# Designing a nanobody against sulfurtransferase TusD

The target is sulfurtransferase TusD from endosymbionts of ants, tsetse flies, mealybugs, aphids and other insects.

Target sequence: MILNYCMMVNSPAYGKQQTKTALQFAKTLLKCNHHINTIFFYQDGVTNANCLHTSASDEINIVLAWCQLAQKFKIKLNICVSASIRRGIINTEQTKLFNIKNTSSGNIQPDFNLVGLGSFAQELFICNRFIQF

Starting nanobody, numbered sequentially like the target: EVQLVESGGGLVQPGGSLRLSCAASGRVLYFYRFGWFRQAPGKGRELVASIRDDQYNIYYPDSVEGRFTISRDNAKRMVYLQMNSLRAEDTAVYYCAAVALISSNYYSGYWGQGTQVTVSS

Predicted structure:
Amino acid sequence: MILNYCMMVNSPAYGKQQTKTALQFAKTLLKCNHHINTIFFYQDGVTNANCLHTSASDEINIVLAWCQLAQKFKIKLNICVSASIRRGIINTEQTKLFNIKNTSSGNIQPDFNLVGLGSFAQELFICNRFIQF
Amino acid sequence: EVQLVESGGGLVQPGGSLRLSCAASGRVLYFYRFGWFRQAPGKGRELVASIRDDQYNIYYPDSVEGRFTISRDNAKRMVYLQMNSLRAEDTAVYYCAAVALISSNYYSGYWGQGTQVTVSS
């Protein structure tokens, strides 16, 4: 039987340990030859998609770490559209829609996809296993 | 073992109404989300309503918004779908689905067997 793992990350990219724990869990799961279909970023978790984060030279770049995993293992990285807007994480179309000045293309790391509640809810029902951080 | 059992399907004329029910049973910590999906012949399953355990986080796609209403009774472990102003394109098998907390931070999904809804004159 083939099982689909999904993860939900509610914790911000920086400032809390839960996101580092989620990243380590994902790496361990993949090292053990399990599959992760989708990682959903909700609430403060949407800050994991902000390409404008900078890190100290001795810190892990969490945003890049997610992207590297997703590229290597073909994992969908989905962010909640409403949580993203409320936290200033937007794409090019949204800069135009909201008439936001002083930005040309928004700040979403290209590997992340904006999704609405419908797509988010549908993926939760399809997943065999769902782990929340 | 978790079971989801749908009821209330049947034949109805265009413009009519039906109310679907889903009874959930089995050992879980709680049912985090319920949803109703539908599947027309030759089509994929489509989510038509979703409701969280708080009973306020509800989703409907545009195709049914204003016509369908989902509700749940947490004490009875029941979920309902009130379908009004039914159209021929609503004809499908309707499935109850759930996401339940099993332990700590681990959730699992479950599906019912489906109930047929046919909208025809």

All structures here, and all judgments of whether a change helps, harms or preserves binding, are computed rather than measured.

## 1. R33H and S50K

What happens with histidine at binder position 33 and lysine at 50? The variant is predicted to bind far worse than the starting design, which is kept. Arg33 in CDR1 rests against the target's Phe125, and Ser50 in CDR2 grazes target Ala121 and Phe125. The variant has no reliable pose, so its contacts are unknown. A long, charged lysine may suit this nonpolar helical surface poorly, but either change could be responsible.

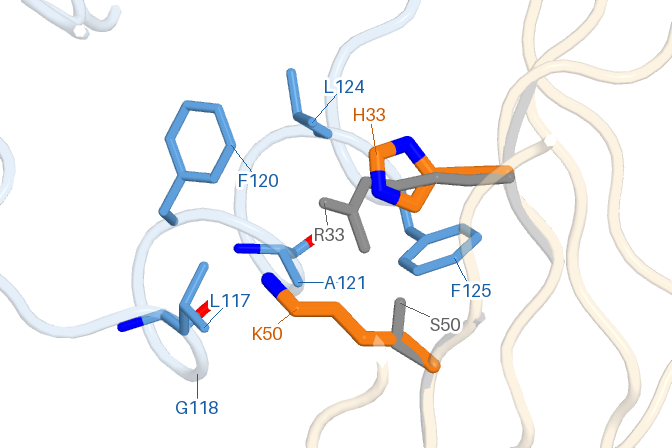
R33H and S50K, laid onto the earlier design's pose near target Ala121, Leu124 and Phe125, with old side chains gray, new ones orange and target residues blue. These views use one predicted model apiece and draw its polar contacts as dashes; the text follows the consensus of the predictions, so the two can differ.

## 2. Y59Q and N105Y

How does the binder fare with glutamine at 59 and tyrosine at 105? It ranks far lower, and the starting design stays. Tyr59 in CDR2 lies against target Leu117 and Gly118. Asn105 in CDR3 hydrogen-bonds to the backbone of target Gln132 through both its own backbone and its side chain. The model cannot place the variant confidently, perhaps because it gives up an aromatic face and a short polar amide together.

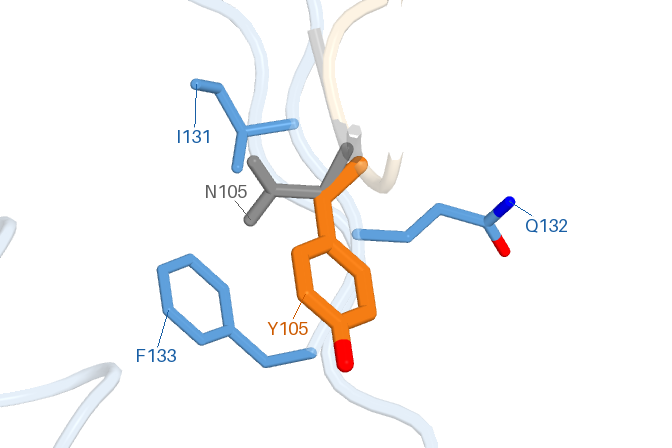
N105Y beside target Ile131, Gln132 and Phe133.

## 3. R33L and F34M

What do leucine at 33 and methionine at 34 do in CDR1? The variant is predicted to bind better, and both changes are carried forward. Where Arg33 packed only on target Phe125, Leu33 also meets Ala121 and Leu124. Met34, like the phenylalanine before it, hardly reaches Phe125. Binder Ser50 settles against Phe125, while binder Leu47 loses its packing on Ala121. Leucine plausibly suits this hydrophobic patch better than charged arginine, though the changes are not tested apart.

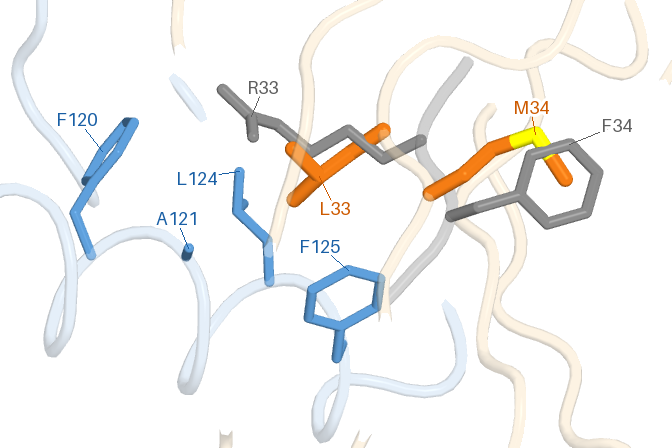
R33L and F34M near target Phe120, Ala121, Leu124 and Phe125.

## 4. L33N and I58V

What follows from asparagine at 33 and valine at 58? By the model, this variant is far less likely to bind than the best design so far, and it is set aside. No dependable pose emerges. Ile58 in CDR2 has no consistent target contact, so suspicion falls on position 33. Asparagine is close to leucine in size, but offers a polar amide to the target's nonpolar Ala121, Leu124 and Phe125.

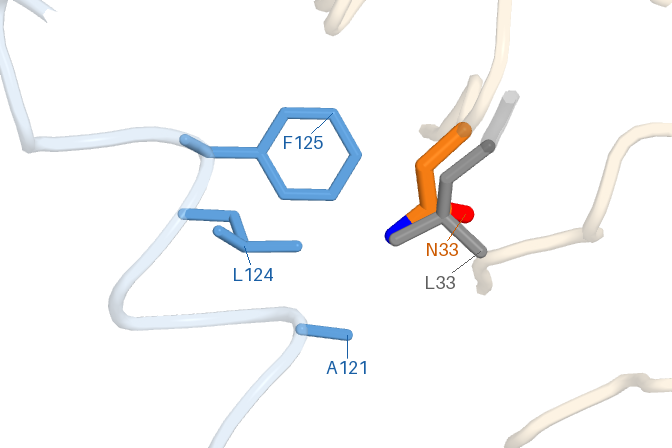
L33N beside target Ala121, Leu124 and Phe125.

## 5. Y32N and Y107F

What if the binder's Tyr32 becomes asparagine and its Tyr107 phenylalanine? The variant ranks far lower and is dropped. Tyr32 in CDR1 only brushes target Met8 and Leu124. Tyr107 in CDR3 pairs backbones with target Phe130, packs against Phe130 and Gln132, and hydrogen-bonds to Gln132. Phenylalanine keeps the ring but lacks the hydroxyl that probably makes that last bond. With the variant's placement uncertain, the lost ring at 32 remains an equally possible cause.

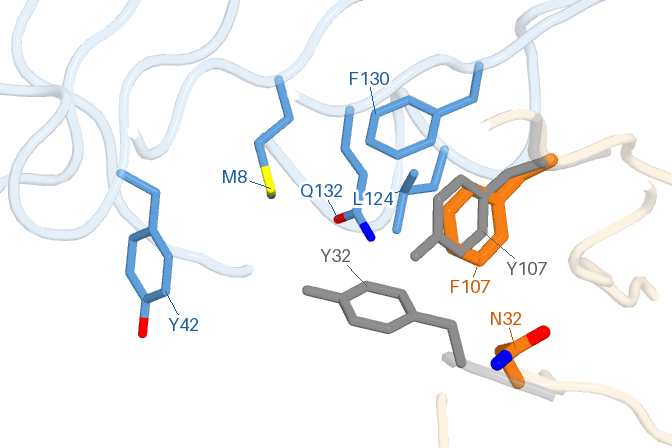
Y107F and Y32N among target Met8, Tyr42, Leu124, Phe130 and Gln132.

## 6. S50L and Y107W

What comes of leucine at binder position 50 and tryptophan at 107? Binding is predicted to be far worse, so neither is kept. In the best design so far, Ser50 already touches target Phe125, and Tyr107 fits against target Phe130 and Gln132. Both replacements are bulkier and could crowd these sites, and tryptophan cannot reproduce tyrosine's hydroxyl. There is no trustworthy pose to check this against.

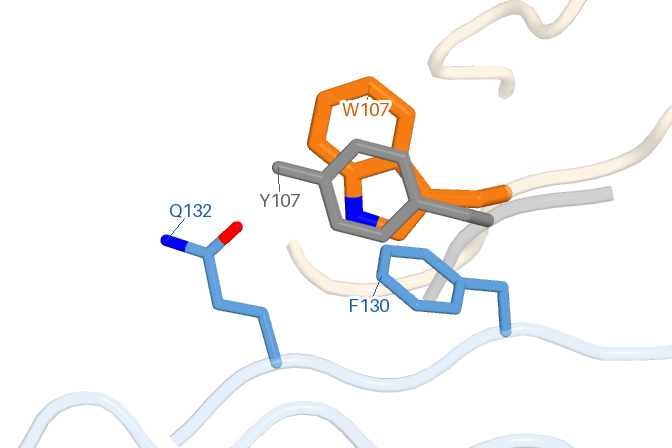
Y107W next to target Phe130 and Gln132.

## 7. Y107F and G109L

How does CDR3 respond to phenylalanine at 107 with leucine at 109? The model finds the variant far less likely to bind, and the best design so far stands. Position 107 again loses its hydroxyl. Gly109 skims the target's loop at Cys127 and Asn128, where a large branched side chain may lack room. The variant cannot be positioned with confidence, and the two effects cannot be separated.

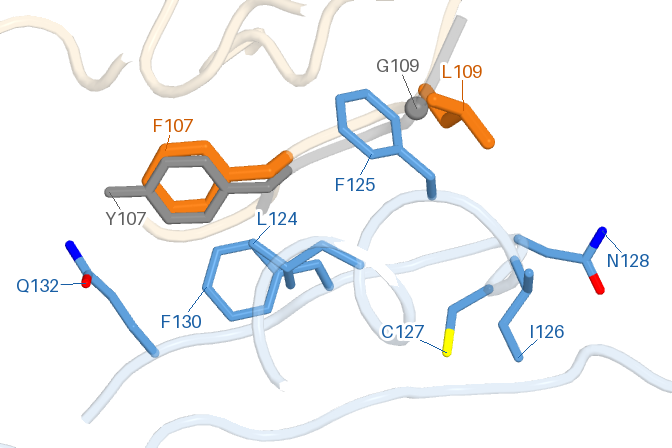
Y107F and G109L near target Phe125, Cys127, Asn128, Phe130 and Gln132.

## 8. G35S and V99P

What is the effect of serine at binder position 35 and proline at 99? The variant ranks far lower and is discarded. Gly35 in CDR1 sits just within reach of target Phe125, while Val99 in CDR3 nestles against target Leu124, Phe125 and Phe130. Proline removes a backbone NH and restricts the chain, which could distort the base of CDR3, and serine adds atoms where there was no side chain. No convincing pose is available to test either idea.

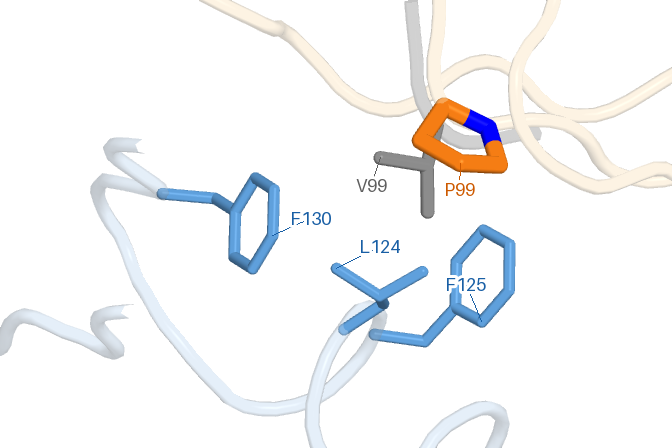
V99P beside target Leu124, Phe125 and Phe130.

## 9. Y32P and V99T

What about proline at binder position 32 and threonine at 99? This pair is predicted to bind far worse, and neither change is retained. The model settles on no clear pose. Threonine has valine's shape, but brings a hydroxyl to the hydrophobic cluster of target Leu124, Phe125 and Phe130. Proline removes the ring that lay near target Met8 and Leu124 and may also bend CDR1.

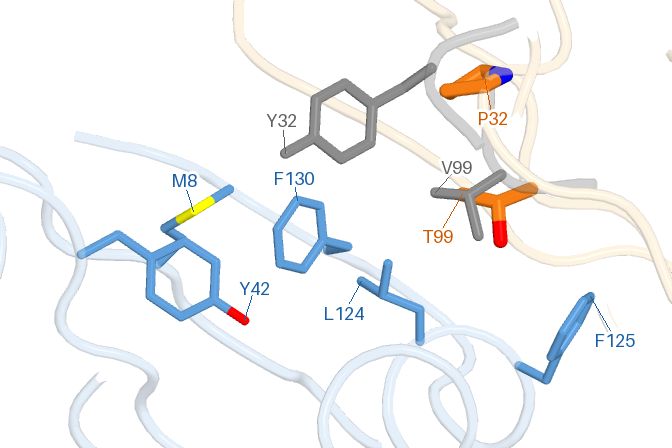
V99T and Y32P among target Met8, Tyr42, Leu124, Phe125 and Phe130.

## 10. G35I and N105Y

Where do isoleucine at binder position 35 and tyrosine at 105 lead? The variant is far less likely to bind, by the model, and is left behind. Isoleucine adds bulk close to target Phe125, and tyrosine removes the amide that bonded to the backbone of target Gln132. Both variants carrying Tyr105 lack a credible pose, which casts doubt on that residue, although each has a second change.

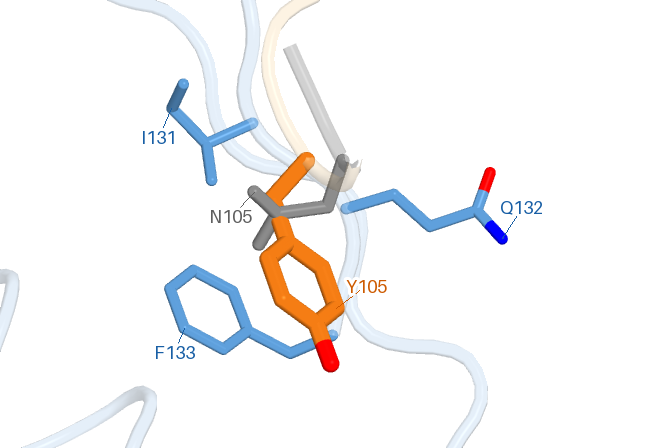
N105Y, laid onto the earlier design's pose beside target Ile131, Gln132 and Phe133.

## 11. N57D and N105T

What do aspartate at binder position 57 and threonine at 105 bring? The variant ranks lower and is not adopted. In CDR2, Asn57 grazes target Tyr42, and Asp57 instead grazes target Leu117. Thr105 only brushes target Phe130, Ile131 and Gln132, without asparagine's hydrogen bonds, and binder Tyr107 also loses its bond to Gln132. Looser pairing with this target strand is the likeliest explanation, suggesting that being small and polar is not enough at 105.

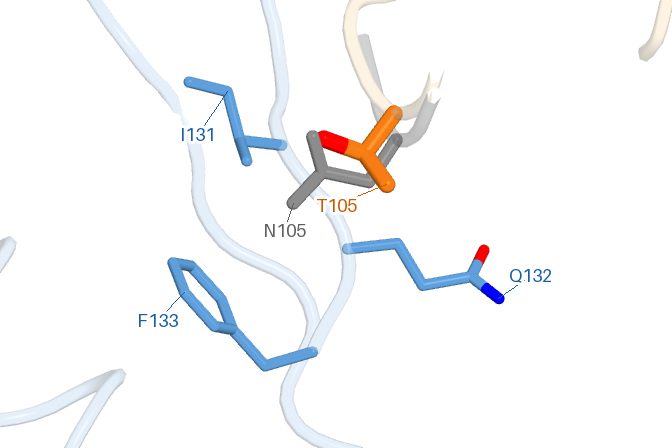
N105T beside target Ile131, Gln132 and Phe133.

## 12. Y59E and N105F

How do glutamate at binder position 59 and phenylalanine at 105 compare with the best design so far? They are predicted to bind far worse and are not kept. Glu59 still contacts target Gly118 but loses tyrosine's packing on Leu117. Phe105 leans on target Ile131 and makes none of asparagine's bonds to Gln132. Binder Leu47 also slips off target Phe125, and binder Val99 off target Phe130. The new ring apparently cannot offset losses across both helix and strand.

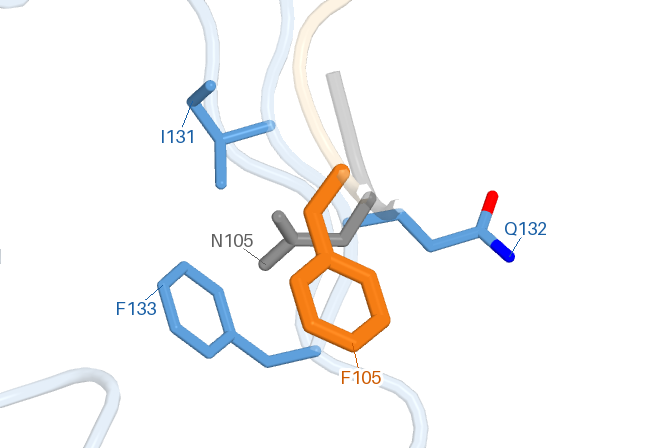
N105F beside target Ile131, Gln132 and Phe133.

## 13. N57T and S108A

What happens with threonine at binder position 57 and alanine at 108? The variant is predicted to bind far better and becomes the best design so far. Thr57 packs against target Leu117, which asparagine did not do and aspartate only approached, perhaps because threonine has a methyl group to offer. In CDR3, Ala108 trades serine's hydrogen bond to the backbone of target Asn128 for packing on target Arg129. Binder Tyr32 also closes onto target Leu124. Added nonpolar contact may explain the gain, but neither change can take the credit alone.

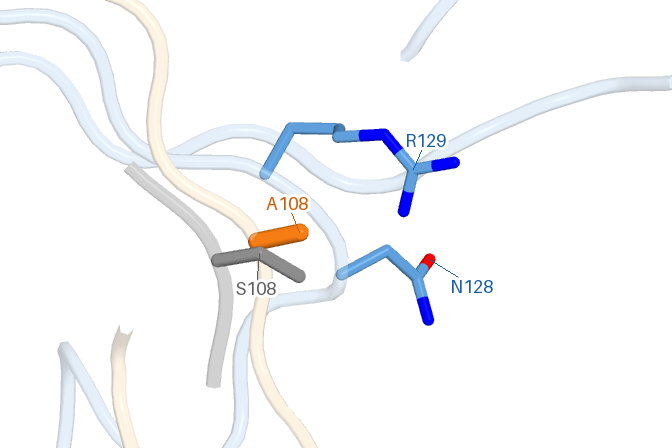
S108A next to target Asn128 and Arg129.

## 14. M34E and G35I

What do glutamate at 34 and isoleucine at 35 do in CDR1? The variant ranks far lower, leaving the best design so far unchanged. Met34 and Gly35 have only marginal contact with target Phe125, and the variant's pose is unresolved, so contacts explain little. Position 34 usually points into a nanobody's core, where a charge would be costly, and isoleucine may again be too bulky at 35.

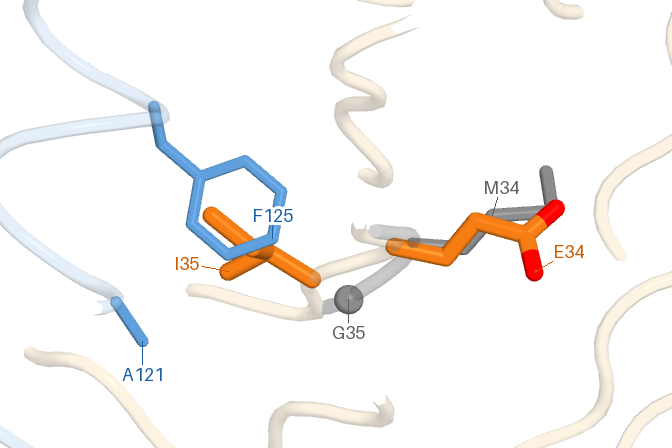
G35I and M34E, laid onto the earlier design's pose near target Ala121 and Phe125.

## 15. Y106E and G109S

How does the binder fare with glutamate at 106 and serine at 109 in CDR3? It ranks about the same, and the changes are not carried forward. Glu106 keeps tyrosine's packing on target Arg129 and Ile131, but exchanges hydrogen bonds to target Tyr5 and Arg129 for a salt bridge with Arg129. Ser109 keeps glycine's backbone bond to target Asn128, packs on Phe125, and bonds to the backbone of Leu124, Phe125 and Cys127. Binder Ile102 also gains contact with Arg129. The new contacts bring no clear benefit, possibly because burying polar groups costs about as much as their bonds return.

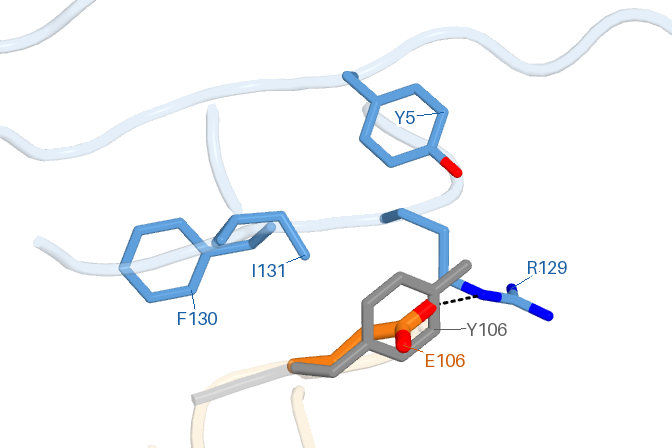
Y106E near target Tyr5, Arg129, Phe130 and Ile131.

## What this target wants from a binder

The best design overall comes from variant 13 and carries R33L, F34M, N57T and S108A. It ranks far higher than the start, and its interface is predicted with confidence.

Final sequence: EVQLVESGGGLVQPGGSLRLSCAASGRVLYFYLMGWFRQAPGKGRELVASIRDDQYTIYYPDSVEGRFTISRDNAKRMVYLQMNSLRAEDTAVYYCAAVALISSNYYAGYWGQGTQVTVSS

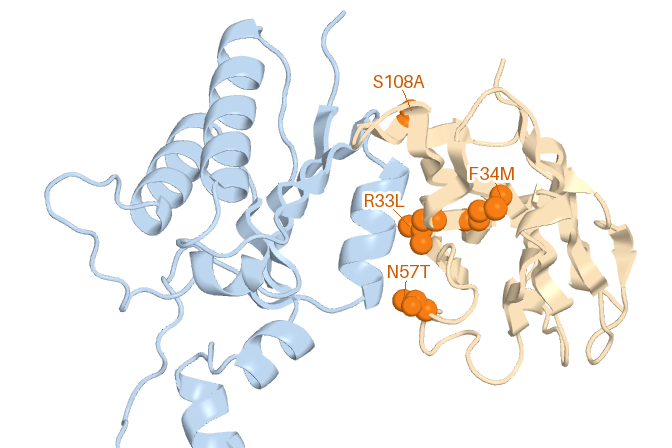
The final complex, with the target pale blue, the binder pale orange and side chains that differ from the start as orange spheres.

The predictions favor a largely hydrophobic cover for the target's helical surface, centered on Phe125. Binder Leu33 and Val99 reach both Leu124 and Phe125, supported by Tyr32, Phe37, Leu47, Ala97, Trp111 and a small Ser50. The binder's Thr57 and aromatic Tyr59 cover target Leu117.

Along the target's strand and adjoining loop, from Asn128 to Gln132, they favor backbone pairing with CDR3. The binder does best with asparagine's amide at 105, tyrosine's ring and hydroxyl at 107, and small residues at 108 and 109. Position 106, facing target Arg129, appears to accept tyrosine or, alongside Ser109, glutamate.

The predictions disfavor variants with polar residues at binder positions 33 or 99, a charge at 34, added bulk at 35 or 50, leucine at 109, proline at 32 or 99, or replacements for Tyr59, Asn105 or Tyr107. Because every change comes in a pair, these preferences for single positions remain inferences.